A tryptophan on a short strand, beside helices bearing both greasy and positively charged side chains, marked our site on a bacterial plasmid stabilization system protein.

The target sequence was: MSREVVWLPDAVTDLMRLRKFIQEKNPNAAKRAANKIKEGALTLMSNPESGRPVEGLSSFREILIPFGTGNYVLRYREENVTIAVVRVWHSKEERT

The starting minibinder, 63 residues long, was: NNISPEKLKEFLELAIELLILTKTGSEWSYEEARQVLEIVAKEFGVDEDEVDAYVDYVLSILQ

Predicted complex (target, then binder):
């Protein structure tokens, strides 16, 4: 049984925000960033426990997706055969 | 509620990009595509009554 990655509504909204942010700063980088985020998310299909645990949120994990001088952070949880992506942001956005 | 041709193009391009980015299987399910387009439509002020037609259109070109 293969795992599926599902993007919850908040994560889709996060993707729109990141896409607009990158487009405004570097239009050529926006497509590369999107591809990197997709590649990172797809690795969770085979390695769902590769992410680091989130303090205070025991069912959630995060992976770091290198891009430029920082990282995209993708927060997810595993539910049976589904990997639910709940949030995504860039490390320079000052998230805890 | 009047969307310019330029904004309509931007809406469709972003919707297609997000569908490709969030694709998890070999095919897009209508339900998953509709959710993405509803979110983008809200951002662009596209009427919810039009969303199903745009889903049909976008999926027809992604096949």
């Amino acid at each position: 049984m293969s795992r599926e990655v599902v993007w919850l509504p908040d994560a889709v909204t996060d993707l729109m925000r990141l896409r607009k942010f990158i487009q405004e700063k570097n239009p050529n980088a926006a497509k590369r960033a999107a591809n990197k985020i997709k590649e990172g998310a797809l690795t969770l299909m085979s390695n769902p426990e590769s992410g680091r645990p989130v303090e205070g949120l025991s069912s959630f994990r995060e992976i770091l997706i290198p891009f430029g001088t920082g990282n995209y952070v993708l927060r997810y949880r595993e539910e049976n055969v589904t990997i639910a992506v709940v949030r995504v942001w860039h490390s320079k956005e000052e998230r805890t | 509620n009047n969307i310019s041709p330029e904004k309509l193009k931007e809406f469709l391009e972003l919707a297609i990009e997000l569908l490709i980015l969030t694709k998890t299987g070999s095919e897009w399910s209508y339900e998953e595509a509709r959710q993405v387009l509803e979110i983008v439509a809200k951002e662009f002020g596209v009427d919810e009554d039009e969303v199903d037609a745009y889903v049909d259109y976008v999926l027809s070109i992604l096949q």

Every structure and binding outcome here came from computational prediction, and none was measured. Each step mutated the current lead, the best binder so far.

## Step 1: Two charges and an isomer

We began with leucine 14 to aspartate, leucine 21 to isoleucine and isoleucine 39 to lysine. On the target, the first had touched Met16, the second Trp7, Leu15 and Ala34, and the third Pro9 and Val12. The prediction: probably a worse binder, so it was dropped. No reliable complex emerged, perhaps because charges had landed on greasy surface.

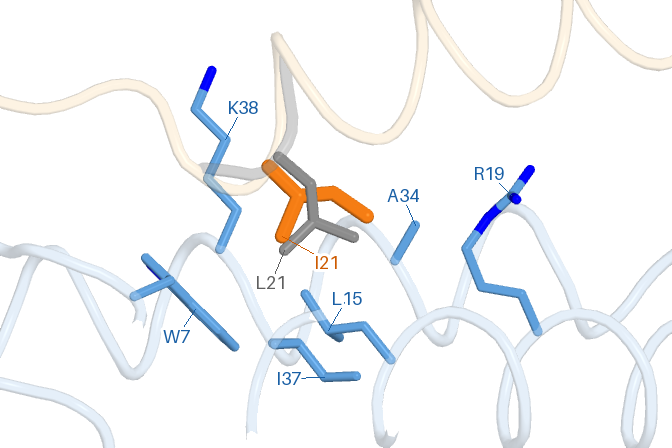
Leucine 21 to isoleucine, old side chain gray and new orange, with target residues including Trp7, Leu15 and Ala34 in blue. Dashes in these pictures mark polar contacts in a single prediction; the text follows the consensus of the predictions, so the two can differ.

## Step 2: Positions 21, 26 and 32

Next came leucine 21 to valine, serine 26 to proline and glutamate 32 to glutamine. Leu21 had rested against target Trp7, Leu15 and Ala34, Ser26 had no lasting partner, and Glu32 lay near target Glu4. Predicted engagement intensified, and this became the current lead.

Val21 kept those partners and added target Lys38, Pro26 stayed unengaged, and Gln32 hydrogen-bonded to the backbone of target Trp7. Trading charge repulsion for a hydrogen bond plausibly helped, though no mutation was isolated.

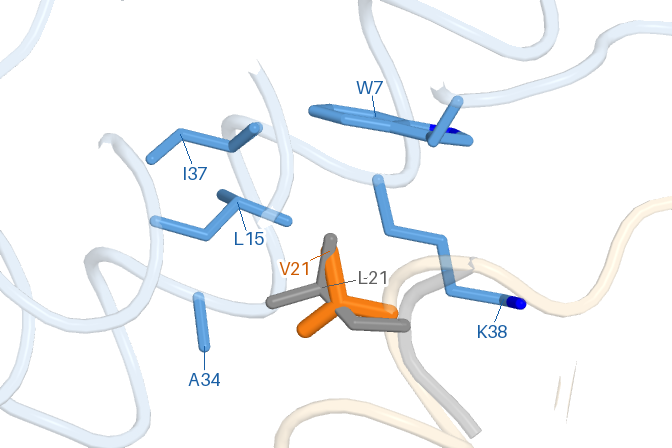
Leucine 21 to valine, among target Trp7, Leu15, Ala34 and Lys38.

## Step 3: A loop hydroxyl

Threonine 24 to serine altered a loop residue that touched target Val5 and Leu42 and hydrogen-bonded to Val5's backbone. Through this mutation, predicted affinity held steady, and the current lead stayed. Serine lost only Leu42, suggesting that the methyl group was dispensable.

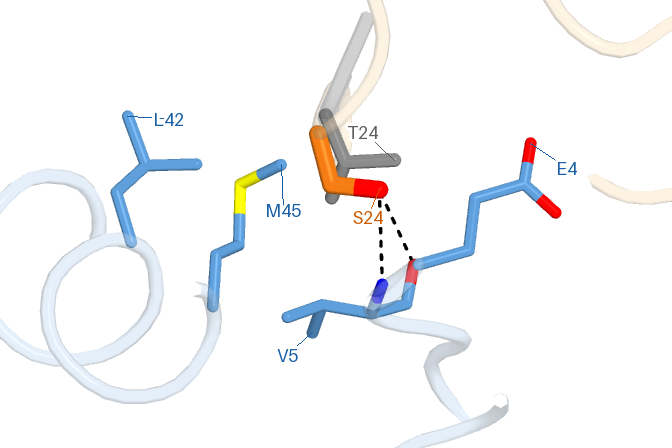
Threonine 24 to serine, beside target Val5 and Leu42.

## Step 4: Neighbors on the first helix

Glutamate 17 to glutamine came with leucine 18 to phenylalanine. Glu17 had formed a salt bridge with target Arg19, while Leu18 covered target Leu15 and Met16. Should the binder carry both, its affinity was expected to fall, so neither was kept.

Gln17 hydrogen-bonded to Arg19, Phe18 also reached that arginine, and binder Val21 lost target Leu15. The missing charge or the bulkier ring could have been responsible.

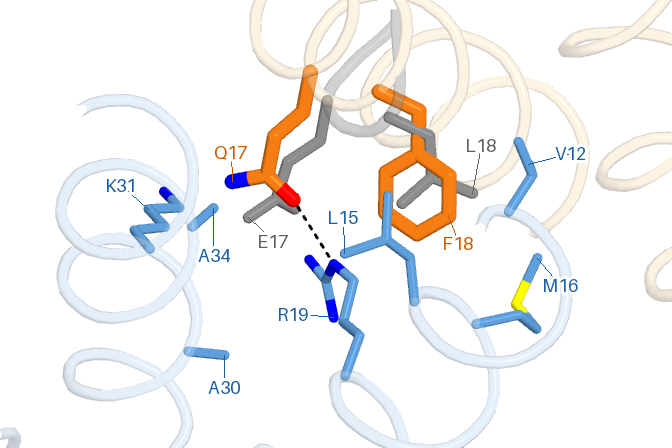
Leucine 18 to phenylalanine and glutamate 17 to glutamine, near target Leu15, Met16 and Arg19.

## Step 5: Position 43

Glutamate 43 to methionine replaced a second-helix residue that leaned on target Met16 and paired with target Lys20. On evaluation, this binder was predicted to bind far more weakly than the current lead. It could not be placed reliably, suggesting that the carboxylate mattered beside this positive edge of the site.

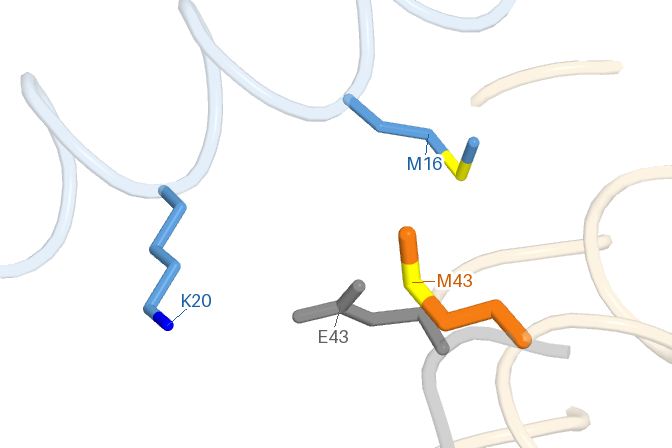
Glutamate 43 to methionine, with target Met16 and Lys20.

## Step 6: Along the second helix

Glutamine 35 to methionine and valine 36 to glutamine accompanied glutamate 43 to methionine. The originals had touched target Pro9, Val12, and Met16 with Lys20, respectively. The computed verdict: probably a far worse binder. Again no dependable arrangement appeared, and since Met43 alone had done that, its companions could not be judged.

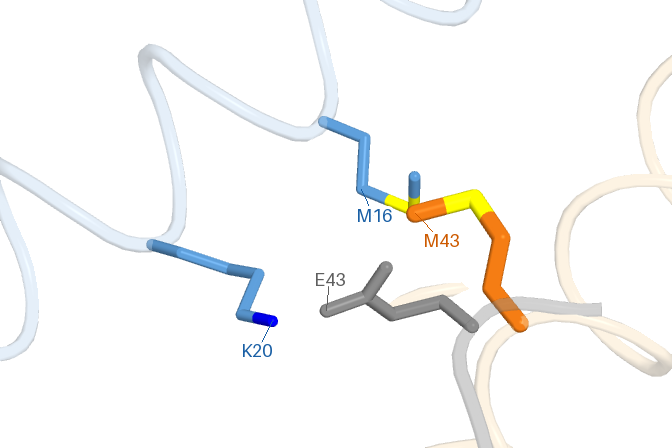
Glutamate 43 to methionine near target Met16 and Lys20, with the variant overlaid on the earlier pose.

## Step 7: Position 39

Isoleucine 39 to valine shortened a second-helix side chain resting on target Pro9 and Val12. Modelled engagement strengthened, making this the current lead. Val39 met target Val12, Thr13 and Met16, and binder Gln32 now pressed against target Trp7. The smaller residue may have let the helix settle more snugly.

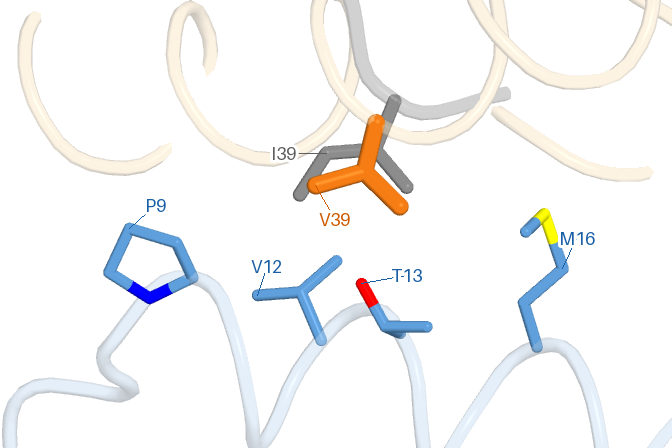
Isoleucine 39 to valine, among target Pro9, Val12, Thr13 and Met16.

## Step 8: Three larger side chains

This step combined glutamate 17 to tryptophan, threonine 22 to methionine and valine 40 to leucine. Their target partners had been Arg19, Trp7 and Met16, respectively. With these mutations, predicted affinity fell.

Trp17 and Met22 reached more surface, including target Leu15, and Leu40 kept Met16. But the Arg19 salt bridge vanished, as did the hydrogen bonds from binder Ile20, Thr24 and Gln32. Added bulk probably pushed those polar partners out of alignment.

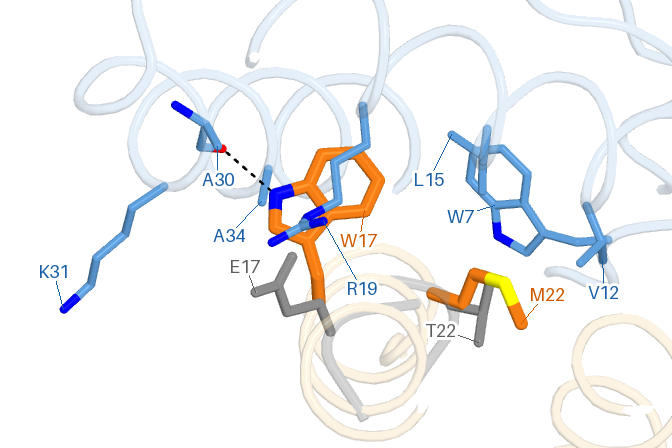
Glutamate 17 to tryptophan and threonine 22 to methionine, near target Trp7, Leu15 and Arg19.

## Step 9: Positions 24 and 35

Threonine 24 to serine returned with glutamine 35 to isoleucine. Thr24 had contacted target Val5 and Leu42, and Gln35 target Pro9. Should the binder carry both, its affinity was expected to rise sharply, and the pair entered the current lead.

Ser24 kept the hydrogen bond to Val5, while Ile35 lay against Pro9. Serine alone had been neutral in an earlier design, so the likelier cause was a hydrophobic side chain meeting proline's nonpolar ring.

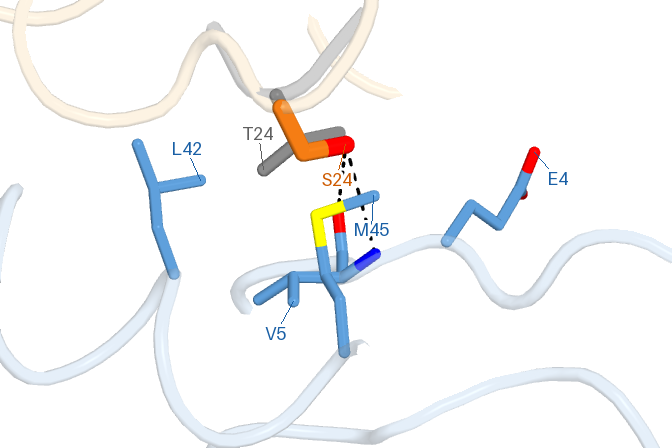
Threonine 24 to serine, with target Glu4, Val5, Leu42 and Met45.

## Step 10: Position 16

Isoleucine 16 to methionine changed a first-helix residue without a regular target partner. This binder was predicted to bind about as strongly as the current lead and was set aside. The methionine found no partner either, which probably explained the tie.

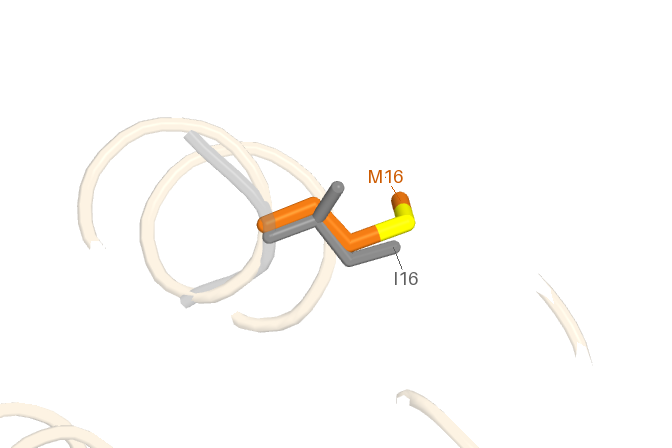
Isoleucine 16 to methionine, with no target residue near enough to draw.

## Step 11: A backbone contact

Isoleucine 20 to leucine came at a residue whose backbone hydrogen-bonded to target Lys38. The prediction: probably a neutral change, and it was not kept. The bond persisted, presumably because it depended little on side-chain branching.

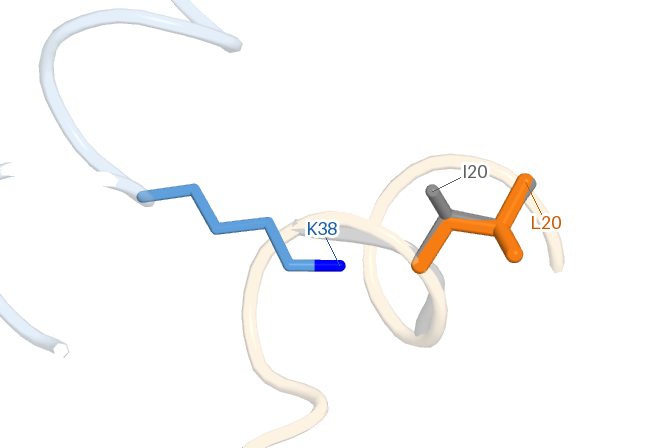
Isoleucine 20 to leucine, beside target Lys38.

## Step 12: Position 31

Glutamate 31 to leucine replaced a second-helix residue that only grazed target Val6. Modelled engagement remained steady, and the current lead stood. Leucine merely brushed Val6 too, apparently too peripheral to matter.

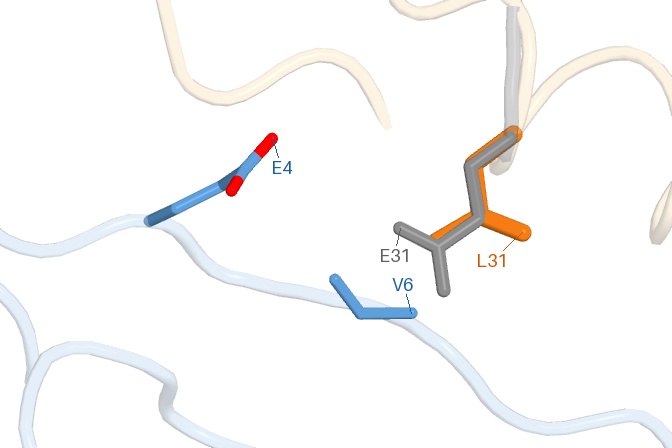
Glutamate 31 to leucine, near target Glu4 and Val6.

## Step 13: Three scattered positions

Tryptophan 28 to valine and isoleucine 61 to valine joined glutamate 31 to leucine. Only Glu31 had a target contact, a faint one with Val6. Through these mutations, predicted affinity held steady, and none was retained. Leu31 now rested on Val6, without evident benefit, while both new valines stayed unengaged.

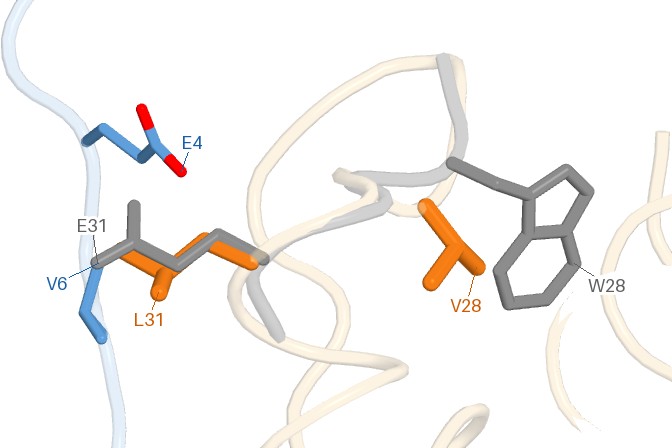
Glutamate 31 to leucine and tryptophan 28 to valine, with target Glu4 and Val6.

## Step 14: A lysine and two methionines

Next were leucine 18 to lysine, serine 24 to methionine and glutamine 32 to methionine. Leu18 had covered target Leu15 and Met16, while Ser24 and Gln32 hydrogen-bonded to the target backbone at Val5 and Trp7. Should the binder carry all three, its affinity was expected to fall steeply.

No trustworthy complex emerged. A charge on the greasy patch and the removal of hydrogen-bonding groups were both plausible causes.

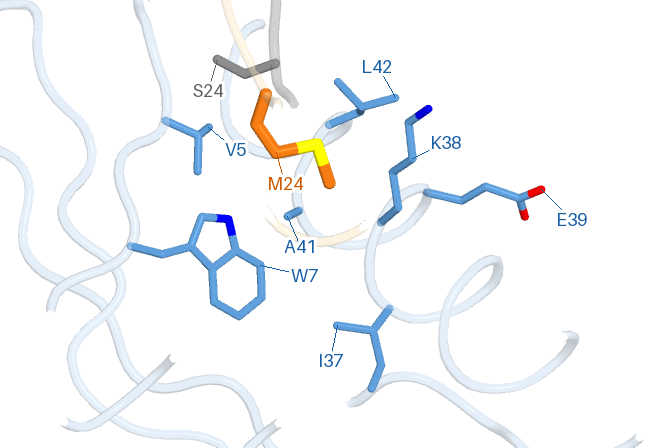
Serine 24 to methionine, among target Val5, Trp7, Lys38 and Leu42.

## Step 15: Positions 20 and 50

Isoleucine 20 to leucine returned with glutamate 50 to aspartate. Ile20's backbone had bonded to target Lys38, while Glu50, on the third helix, lacked a stable contact. This binder was predicted to match the current lead, which stayed. Leu20 kept the bond and Asp50 remained uninvolved, consistent with the tie.

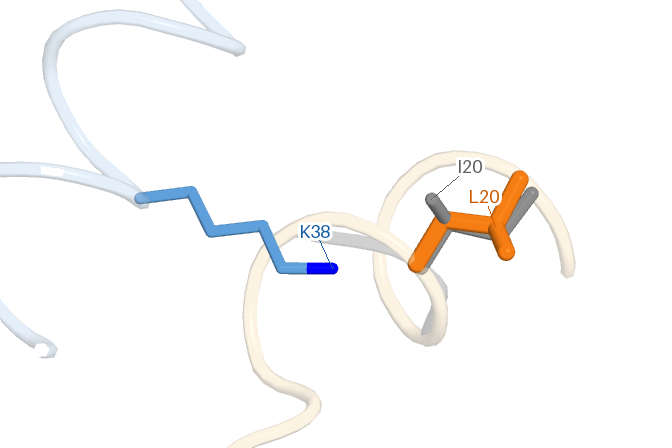
Isoleucine 20 to leucine, with target Lys38.

## Step 16: Positions 22, 23 and 43

Threonine 22 to phenylalanine and lysine 23 to valine came with glutamate 43 to methionine. On the target, Thr22 had touched Trp7, Lys23 had skimmed Lys38 and Leu42, and Glu43 by now contacted only Met16. The computed verdict: probably a far worse binder.

Phe22 lay instead against target Leu15, Arg19 and Ala34, while Met43 still met Met16. Binder Leu18 and Val21 lost Leu15, and Ser24 lost its hydrogen bond. The ring may have shifted the binder, although Met43 had already been harmful alone.

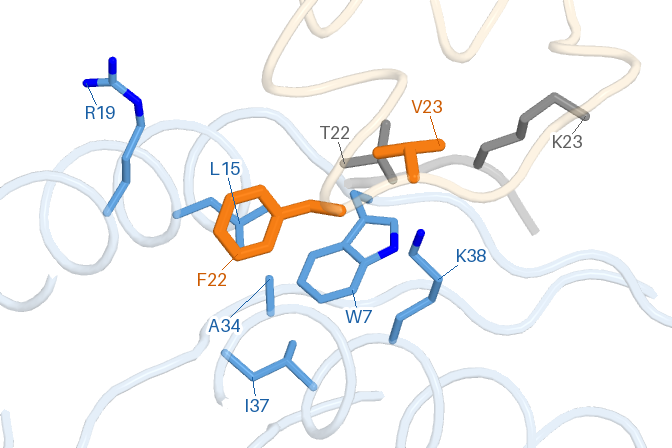
Threonine 22 to phenylalanine and lysine 23 to valine near target Trp7, Leu15 and Lys38, with the old binder overlaid on the new pose.

## Step 17: Positions 14, 17 and 32

Here the mutations were leucine 14 to aspartate, glutamate 17 to tyrosine and glutamine 32 to leucine. Leu14 had leaned on target Arg19, Glu17 had paired with its charge, and Gln32 had held target Trp7. Predicted engagement faded greatly.

Asp14 took over the salt bridge, Tyr17 met target Arg19 and Ala34, and Leu32 touched target Val6. The relocated bridge apparently could not offset the other changes, including the lost hydrogen bond to Trp7.

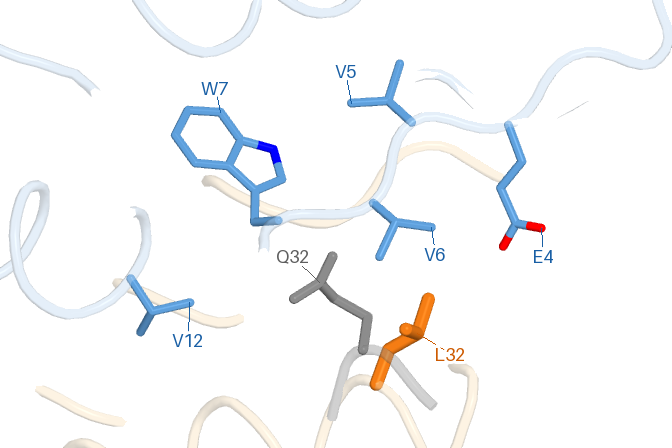
Glutamine 32 to leucine, beside target Val6 and Trp7.

## What the predictions favored

The best design came from step 9 and was predicted to bind far better than the start. It carried Val21, Ser24, Pro26, Gln32, Ile35 and Val39.

Its sequence was: NNISPEKLKEFLELAIELLIVTKSGPEWSYEQARIVLEVVAKEFGVDEDEVDAYVDYVLSILQ

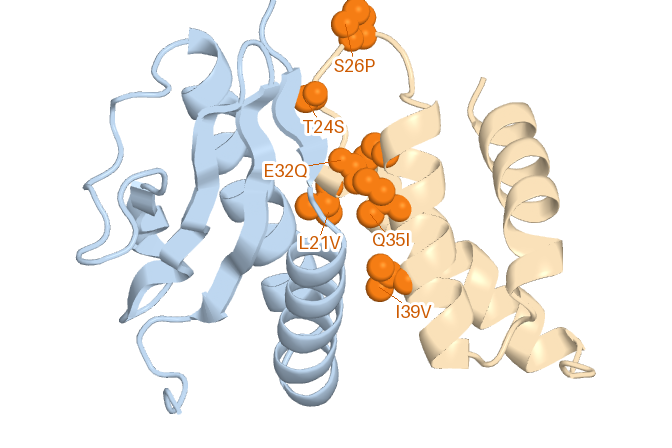
The final complex, target pale blue and binder pale orange, with side chains that differ from the start as orange spheres.

The predictions favored modest hydrophobic side chains at the center: binder Leu18 and Val21 over target Leu15, and binder Ile35, Val36 and Val39 along target Pro9, Val12 and Thr13. Against the target's strand, they favored a small Thr22 beside Trp7, a hydroxyl at binder position 24 for Val5's backbone, and glutamine at 32 for Trp7's backbone.

At the rim, binder Leu14 and Glu17 met target Arg19, and either isoleucine or leucine at 20 offered its backbone to target Lys38. Glutamate was preferred to methionine at binder position 43, though the final model lacked its salt bridge, so contacts did not fully explain why.

The combinations to avoid, by these predictions, put charges on the greasy center, crowded the first helix with aromatic rings, or removed the hydrogen bonds to the target's strand.